How can a small protein hold a surface that is greasy in the middle and charged around the edge? That is the problem posed by this PTS sugar transporter subunit IIA from Eubacteriaceae, a family that relays phosphoryl groups during bacterial sugar uptake. At the chosen site, target residues L57, I66, M93, I117, L120 and A124 offer a nonpolar patch, while R49, E70, E72 and R121 bring charge of both signs. A binder must cover the first and match the second.

The structures and the binding outcomes here all come from computation; none was measured at the bench.

Target: MDEKIEEVFHDVLLLSDIKTKEEVIKKMSDYLLDKGYITDEYYLATIERETIFPTGLPTKPIGTAIPHSEAENVVKPAVILAVLNNTVKFSDMSNRENEIDVGIVFLMALKGENNQINYLRNIADFCKEEENVLKIYNSKCKKEAMVIFSEEILMQST

The binder is a nanobody, numbered straight along its chain. It reaches the target through three loops, CDR1, CDR2 and CDR3. The starting design is the first incumbent, and a mutant replaces it only if predicted to bind better.

Starting design: QVQLVESGGGLVQAGGSLRLSCAASGYISSSYNMGWFRQAPGKEREGVAAMLPVFGITLYADSVKGRFTISRDKGKNTVYLQMDSLKPEDTATYYCAASNSLDFELRPDQWGQGTQVTVSS

Structure prediction before any mutation:
């Protein structure tokens, strides 16, 4: 039996001067597309989904968002984190009429068998604590943010 | 595999109420997304209400906000849809759904067989 377990790719992007949620999602999607994790339909599908089913969460002191697309637009699983030096507006997941200032974005390119709810629970649990949100938002370099993302949020072993 | 079984559908006059139940046979984690979809004849299936327990959020379609309430029994793996102030346009087959994925709002993994709700004018 040839059993290949796909590893979940993860990475951190430190982004500056982002103006809109579409721009941050585009940069994150282009990154994954270039590496072969998603199809070229992924970006537009994610934007359409975000408009209908927004993913903004009013975490403190900075909001978070978890944009994603359907599994059919995912080639290989990946979860990436963007940390902005500013904020952009996302609609509130629970009330689309409200807007949230988001500085931390998780792009979730996962397939059904990747146990997606555990990733969501880890993100939600981490982001409930203001100290944790501040820790990752104020990361000084990619290396620092990557340690937090990999070890404290994703809890991935080697 | 989990089997979802809906009950509580029926015929009701406009303005009336119904309470739908969805029982899961087998284990569904309390973290799973669960909800209700509906499909009228000749129309596409649409989301009605959802519980996203990881975030502590409930969601409703605009057409049912203020009239429908989703809830869950903690110890029973049972999800309910309380439907008040029913209108003829609420007539549809109502499906319970569950998923452990980010795709819940569009394509849940697990579906019940459906229960018919008919609202007469």
């Amino acid at each position: 039996m040839d059993e290949k377990i796909e590893e979940v790719f993860h990475d951190v992007l430190l982004l500056s001067d982002i103006k809109t949620k579409e721009e941050v999602i585009k940069k994150m999607s282009d990154y994954l597309l270039d590496k072969g994790y998603i199809t070229d339909e992924y970006y537009l599908a994610t934007i359409e989904r975000e408009t209908i089913f927004p993913t903004g969460l009013p975490t403190k002191p900075i909001g978070t968002a978890i944009p994603h697309s359907e599994a059919e637009n995912v080639v290989k699983p990946a979860v990436i984190l963007a940390v902005l030096n500013n904020t952009v507006k996302f609609s509130d997941m629970s009330n689309r009429e409200n807007e949230i200032d988001v500085g931390i974005v998780f792009l979730m390119a996962l397939k059904g068998e990747n146990n997606q709810i555990n990733y969501l629970r880890n993100i939600a649990d981490f982001c409930k604590e203001e100290e944790n949100v501040l820790k990752i938002y104020n990361s000084k370099c990619k290396k620092e943010a990557m340690v937090i993302f990999s070890e404290e949020i994703l809890m991935q072993s080697t | 595999q989990v089997q979802l079984v809906e009950s509580g559908g029926g015929l009701v006059q406009a303005g009336g109420s119904l309470r739908l139940s969805c029982a899961a046979s087998g284990y569904i984690s309390s973290s799973y997304n669960m909800g209700w979809f509906r499909q009228a004849p000749g129309k596409e299936r649409e989301g009605v209400a959802a519980m996203l327990p990881v975030f502590g959020i409930t969601l409703y379609a605009d057409s049912v906000k203020g009239r429908f309430t989703i809830s869950r029994d903690k110890g029973k793996n049972t999800v309910y849809l309380q439907m008040d102030s029913l209108k003829p346009e609420d007539t549809a087959t109502y499906y319970c759904a569950a998923s452990n994925s980010l795709d819940f709002e569009l394509r849940p993994d697990q579906w019940g067989q459906g229960t018919q709700v008919t609202v007469s004018s």

Problem: In CDR2, L59 only grazes target M93 and S94. In CDR3, L102 makes backbone hydrogen bonds to H68 and Q116 while its side chain sits against H68, M108, Q116 and L120; E105 forms a salt bridge with R49 and touches F53. Would L59S, L102P and E105L together compromise the binder's hold on the target?

Solution: Yes, the hold is predicted to weaken. The model gives no reliable placement for the mutant, so its new contacts cannot be read. Proline is rigid and has one less backbone hydrogen-bonding group, which may disturb the bonds at 102. The starting design remains the incumbent.

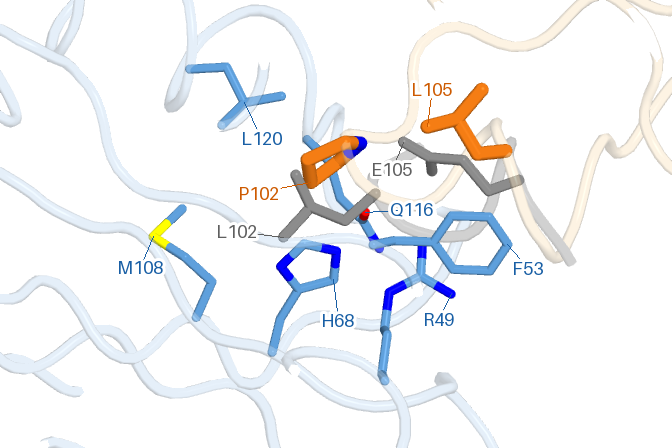
L102P and E105L near target residues R49, F53, H68, M108, Q116 and L120, with the old side chains gray, the new ones orange and the target's blue, drawn on the earlier design's pose. The close-ups each come from a single predicted structure, whose polar contacts are dashed; the text goes by what most predictions agree on, which may be fewer bonds.

Problem: S31 in CDR1 hydrogen-bonds to target R121. Its neighbor N33 has no steady contact, and F104 in CDR3 just brushes R49. Could S31H, N33S and F104W weaken the interaction?

Solution: Yes, the mutant is predicted to bind less well, again without a trustworthy pose. Histidine and tryptophan are both larger than the residues they replace, and that bulk may fit poorly. The incumbent stays.

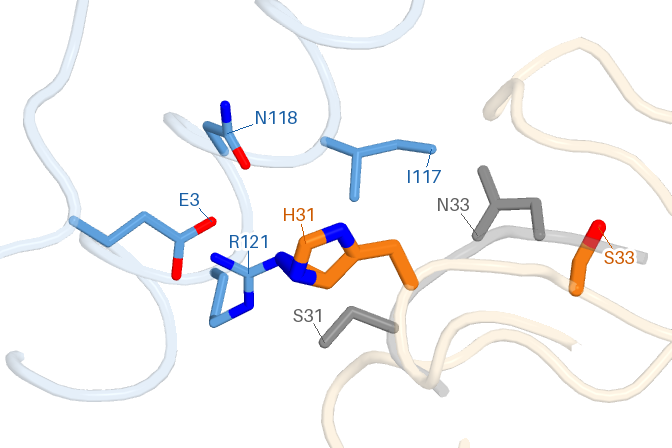
S31H and N33S near target residues E3, I117, N118 and R121.

Problem: L52 in CDR2 makes no steady contact, N100 in CDR3 lightly touches target Q116 and I117, and F104 brushes R49. If the mutant carrying L52I, N100S and F104L were made, would it lose grip?

Solution: Yes, its grip is predicted to loosen, and its binding position is uncertain. The old contacts were so slight that they do not explain the loss. The incumbent is unchanged.

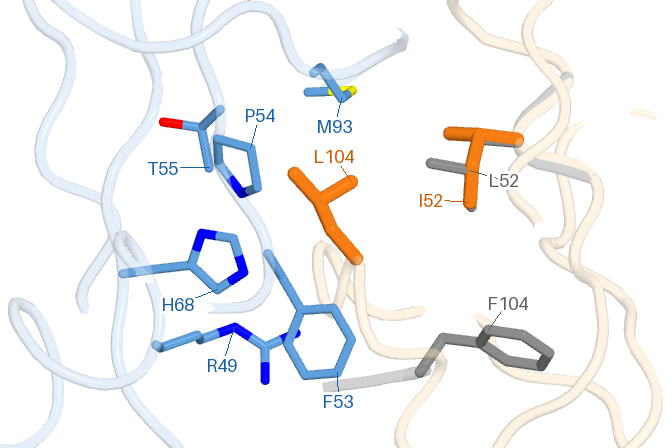
F104L and L52I near target residues R49, F53, P54, T55, H68 and M93, drawn on the earlier design's pose.

Problem: N33 and L52 have no steady contact with the target, whereas L102 combines backbone hydrogen bonds to H68 and Q116 with a nonpolar side chain against H68, M108, Q116 and L120. Do N33P, L52R and L102V, taken together, weaken or strengthen the grip?

Solution: They weaken it, and by a large margin in the prediction. No dependable pose emerges. One possible reason is L52R, which puts a charge where a greasy side chain had been, but the three mutations are not separated. The incumbent holds its place.

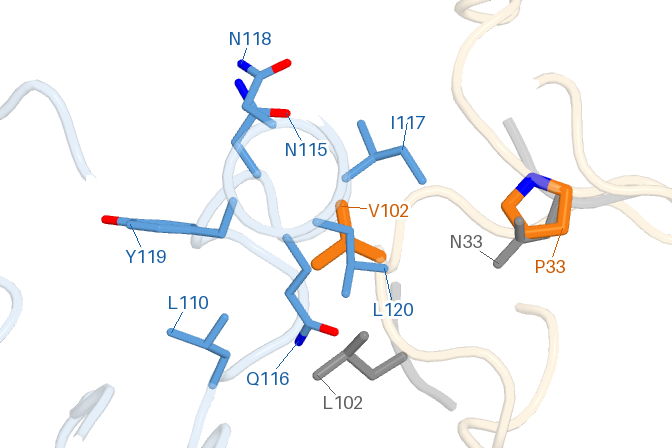
L102V and N33P near target residues L110, N115, Q116, I117, N118, Y119 and L120, drawn on the earlier design's pose.

Problem: L52I and N100S return, now with L106E. L52 has no steady contact, N100 lightly touches Q116 and I117, and L106 in CDR3 rests against target F53. Is this mutant a stronger or weaker binder than the incumbent?

Solution: Neither; it is predicted to be about on par. S100 still grazes I117, and S31 now also leans on I117. E106 loses the contact with F53 and lies near E70, where two negative charges should repel, so the S31 contact may offset a cost. Since L52I and N100S are tolerated here, F104L becomes the likelier culprit in the earlier trio. The incumbent is kept.

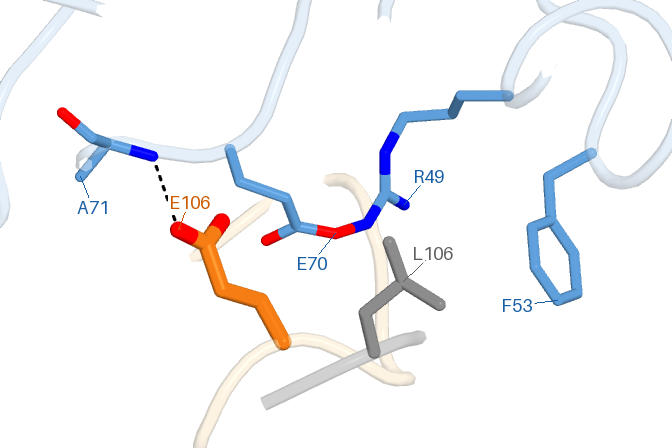
L106E near target residues R49, F53, E70 and A71.

Problem: S101 in CDR3 barely reaches target Q116, and E105 pairs its charge with R49 while touching F53. Compared with the incumbent, does the mutant with S101T and E105Q have improved binding?

Solution: Yes, binding is predicted to improve. T101 now sits firmly against Q116, and Q105 keeps F53 but gives up the salt bridge. Threonine's extra methyl group may supply useful contact; at the least, the charge at 105 does not look essential. This mutant becomes the incumbent.

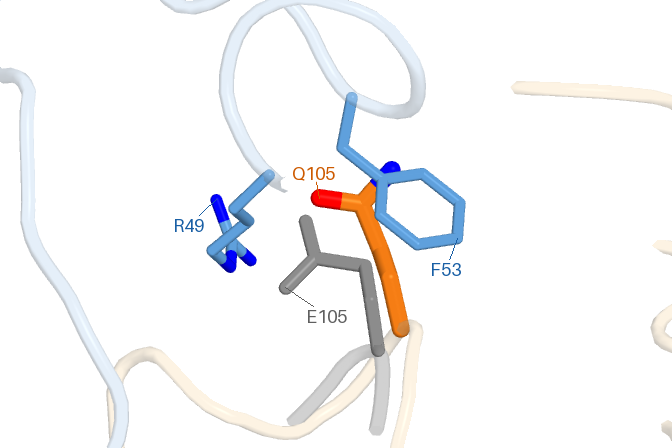
E105Q near target residues R49 and F53.

Problem: In the new incumbent, L102 has backbone hydrogen bonds to R49, H68 and Q116, with its side chain against H68, M108 and L120. R107, also in CDR3, forms a salt bridge with target E72. Would L102V and R107Q compromise the hold?

Solution: Yes, the predicted hold is weaker. V102 keeps all the listed contacts of L102, but Q107 has no steady partner. Glutamine carries no charge to pair with E72, which probably matters here. The mutant is set aside.

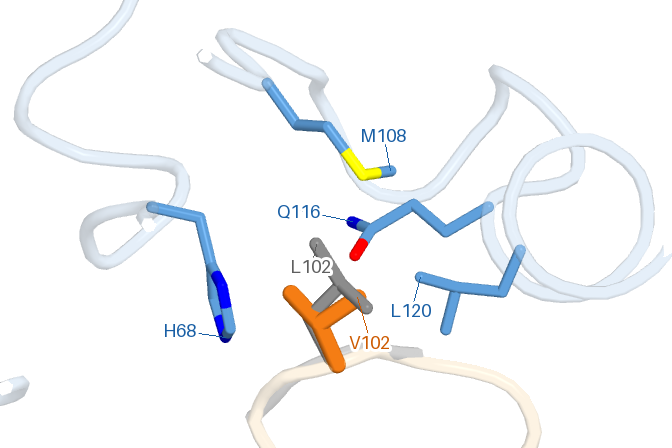
L102V near target residues H68, M108, Q116 and L120.

Problem: In CDR2, T58 has no steady contact and L59 rests against target S94. Could T58A and L59I weaken the interaction?

Solution: Unlikely; predicted binding stays similar. A58 grazes S94, I59 shifts to M93, and framework residue K65 gains a hydrogen bond to N95. Both 59 side chains are nonpolar and similar in size, which fits a near-even trade. The incumbent remains.

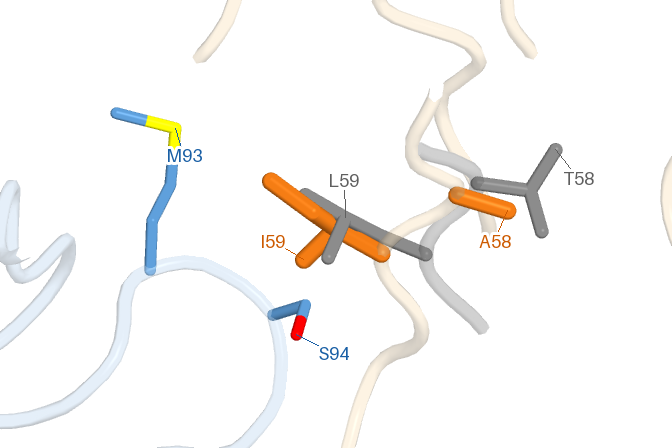
L59I and T58A near target residues M93 and S94.

Problem: V54 in CDR2 nestles against target I117, L120 and R121. L102 provides its backbone hydrogen bonds and nonpolar contacts, and Q105 touches F53. If V54W, L102S and Q105F were all made, would the mutant lose grip?

Solution: Yes, the predicted loss is large, and no clear pose is found. Serine is small and polar, a poor stand-in for leucine beside M108 and L120, though the other two mutations may share the blame. The incumbent stands.

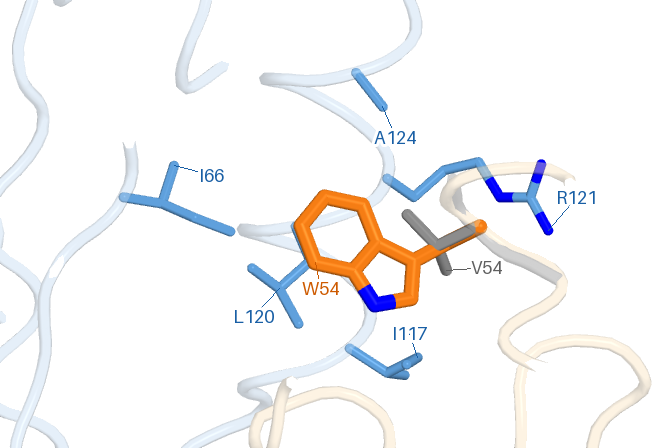
V54W near target residues I66, I117, L120, R121 and A124, drawn on the earlier design's pose.

Problem: Y32 in CDR1 has no steady contact, N100 lightly touches target Q116 and I117, and L106 sits against F53. Do Y32T, N100D and L106A weaken or strengthen the grip?

Solution: They strengthen it, according to the prediction. D100 now rests against I117, and the smaller A106 still reaches F53. D103, itself unchanged, comes near E70, an unfavorable pairing of like charges. These contacts do not show which mutation helps. All three carry forward in the new incumbent.

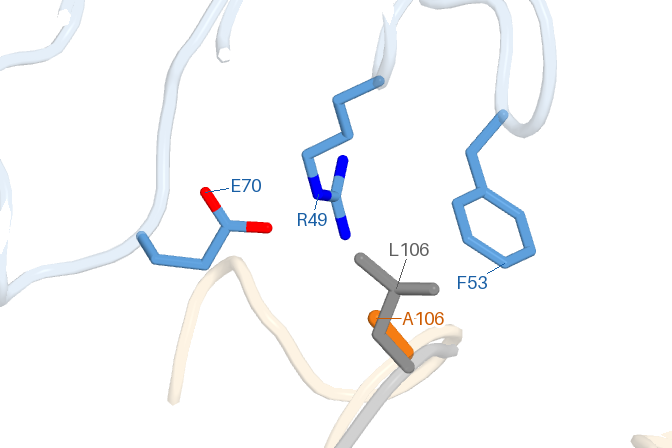
L106A near target residues R49, F53 and E70.

Problem: L52 now grazes target M93, and R107 holds its salt bridge with E72. Is the mutant with L52N and R107Y a stronger or weaker binder than the incumbent?

Solution: Weaker, by a wide predicted margin, with no settled pose. Tyrosine, like glutamine before it, lacks the positive charge that pairs with E72; L52N may contribute too. The incumbent is retained.

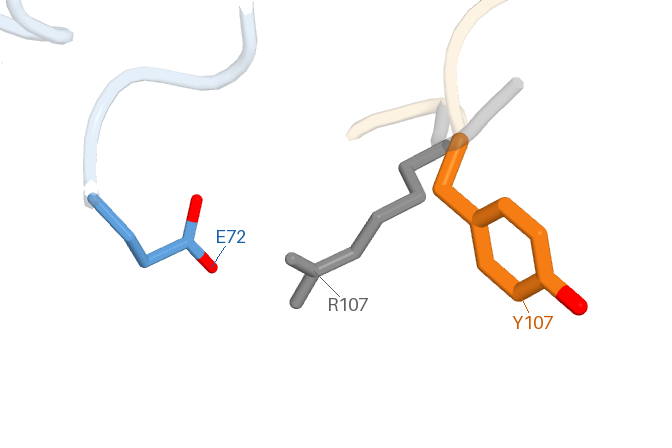
R107Y near target residue E72, drawn on the earlier design's pose.

Problem: S31 hydrogen-bonds to target R121. F55 in CDR2 fills the greasy patch formed by L57, I66, M93, L120 and A124. D103 forms a salt bridge with R49, though it also lies near E70. Compared with the incumbent, does the mutant with S31E, F55S and D103Y have improved binding?

Solution: No, binding is predicted to decline sharply, and the pose is unreliable. Serine is too small and polar to replace phenylalanine in a nonpolar patch, a likely but not isolated cause. The incumbent survives.

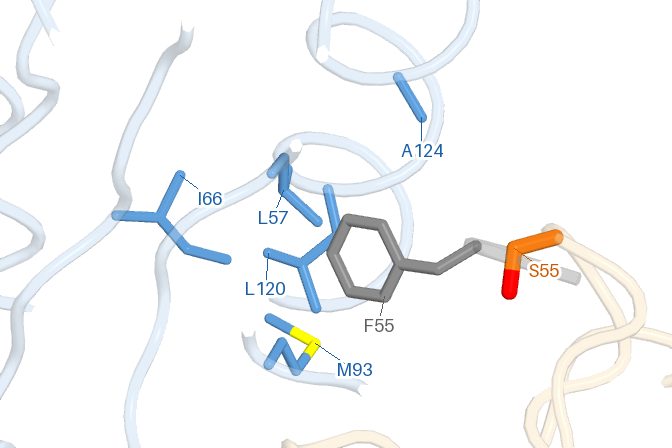
F55S near target residues L57, I66, M93, L120 and A124, drawn on the earlier design's pose.

Problem: L59 rests against target S94, while Q105 and A106 both touch F53. Would L59F, Q105G and A106Q compromise the hold?

Solution: Yes, severely, in the prediction, and the mutant's contacts cannot be read with confidence. Glycine has no side chain with which to cover F53, which may be part of the reason. The incumbent is unchanged.

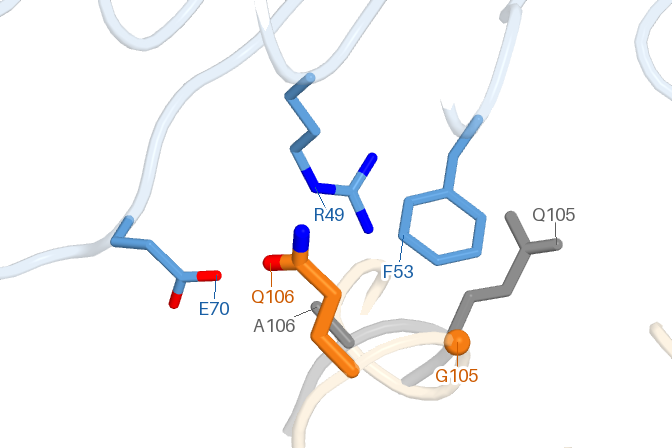
A106Q and Q105G near target residues R49, F53 and E70.

Problem: T58A and L59I come back, this time with S31N and on the newer incumbent. S31 hydrogen-bonds to target R121, T58 has no steady contact, and L59 sits against S94. Could the trio weaken the interaction?

Solution: Unlikely; it is predicted to strengthen it. N31 only grazes I117 and R121, A58 touches S94, I59 meets M93, and K65 hydrogen-bonds to N95. The CDR2 pair was roughly neutral before, but the background has changed since, so S31N cannot be given the credit. The mutant becomes the incumbent.

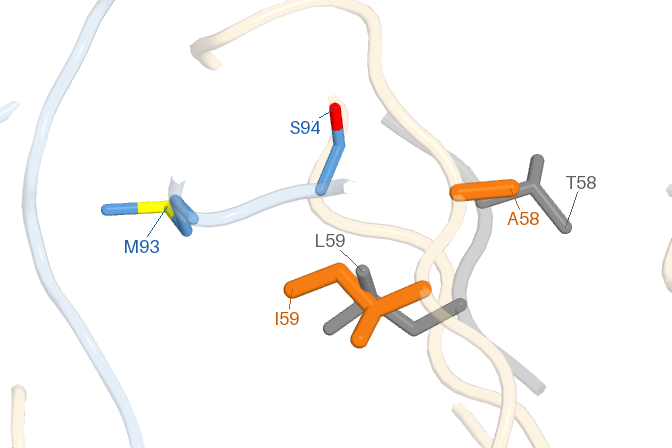
L59I and T58A near target residues M93 and S94.

Problem: F55 occupies the patch of L57, I66, M93, L120 and A124, and I57 in CDR2 lies against target M93 and S94. If F55M and I57K were made, would the mutant lose grip?

Solution: Yes, its predicted grip loosens greatly, with no reliable pose. Lysine brings a charge to a spot where isoleucine had met the nonpolar M93, a plausible cost, though F55M may matter as much. The incumbent stays.

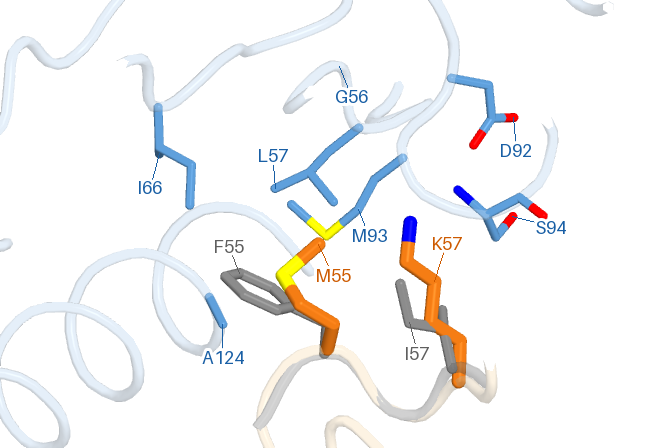
F55M and I57K near target residues G56, L57, I66, D92, M93, S94 and A124, drawn on the earlier design's pose.

The last incumbent is therefore the best design overall, predicted to bind far better than the starting one, with moderate confidence in its interface. It carries S31N, Y32T, T58A, L59I, N100D, S101T, E105Q and L106A.

Final design: QVQLVESGGGLVQAGGSLRLSCAASGYISSNTNMGWFRQAPGKEREGVAAMLPVFGIAIYADSVKGRFTISRDKGKNTVYLQMDSLKPEDTATYYCAASDTLDFQARPDQWGQGTQVTVSS

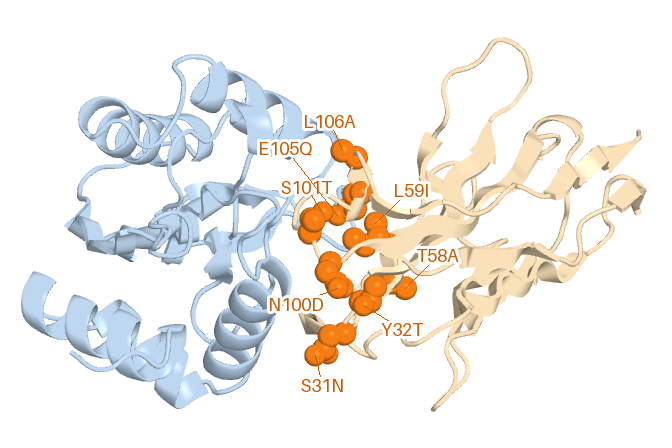
The whole final complex, with the target pale blue, the binder pale orange, and the side chains that differ from the start shown as orange spheres.

What does this target want from a binder? The predictions favor a nonpolar CDR2 over the greasy patch: phenylalanine at 55, valine at 54 and isoleucine at 57. Serine or methionine at 55, tryptophan at 54 and lysine at 57 all appear in much weaker mutants, though never alone. Position 59 accepts leucine or isoleucine, and 52 tolerates isoleucine, while polar or charged replacements at 52 occur only in losing combinations.

In CDR3, leucine at 102 is the safest choice, since proline, valine and serine each feature in weaker mutants. Arginine at 107 suits E72, and both uncharged substitutes coincide with losses. Aspartate at 103 can pair with R49 despite nearby E70. Near F53, glutamine at 105 and alanine at 106 serve well, so neither a charge nor bulk seems necessary there. Threonine at 101 and aspartate at 100 belong to improved designs, but their separate shares are unknown. Above all, the predictions advise against putting polar or charged groups into the greasy center, or giving up the positive charge that faces E72.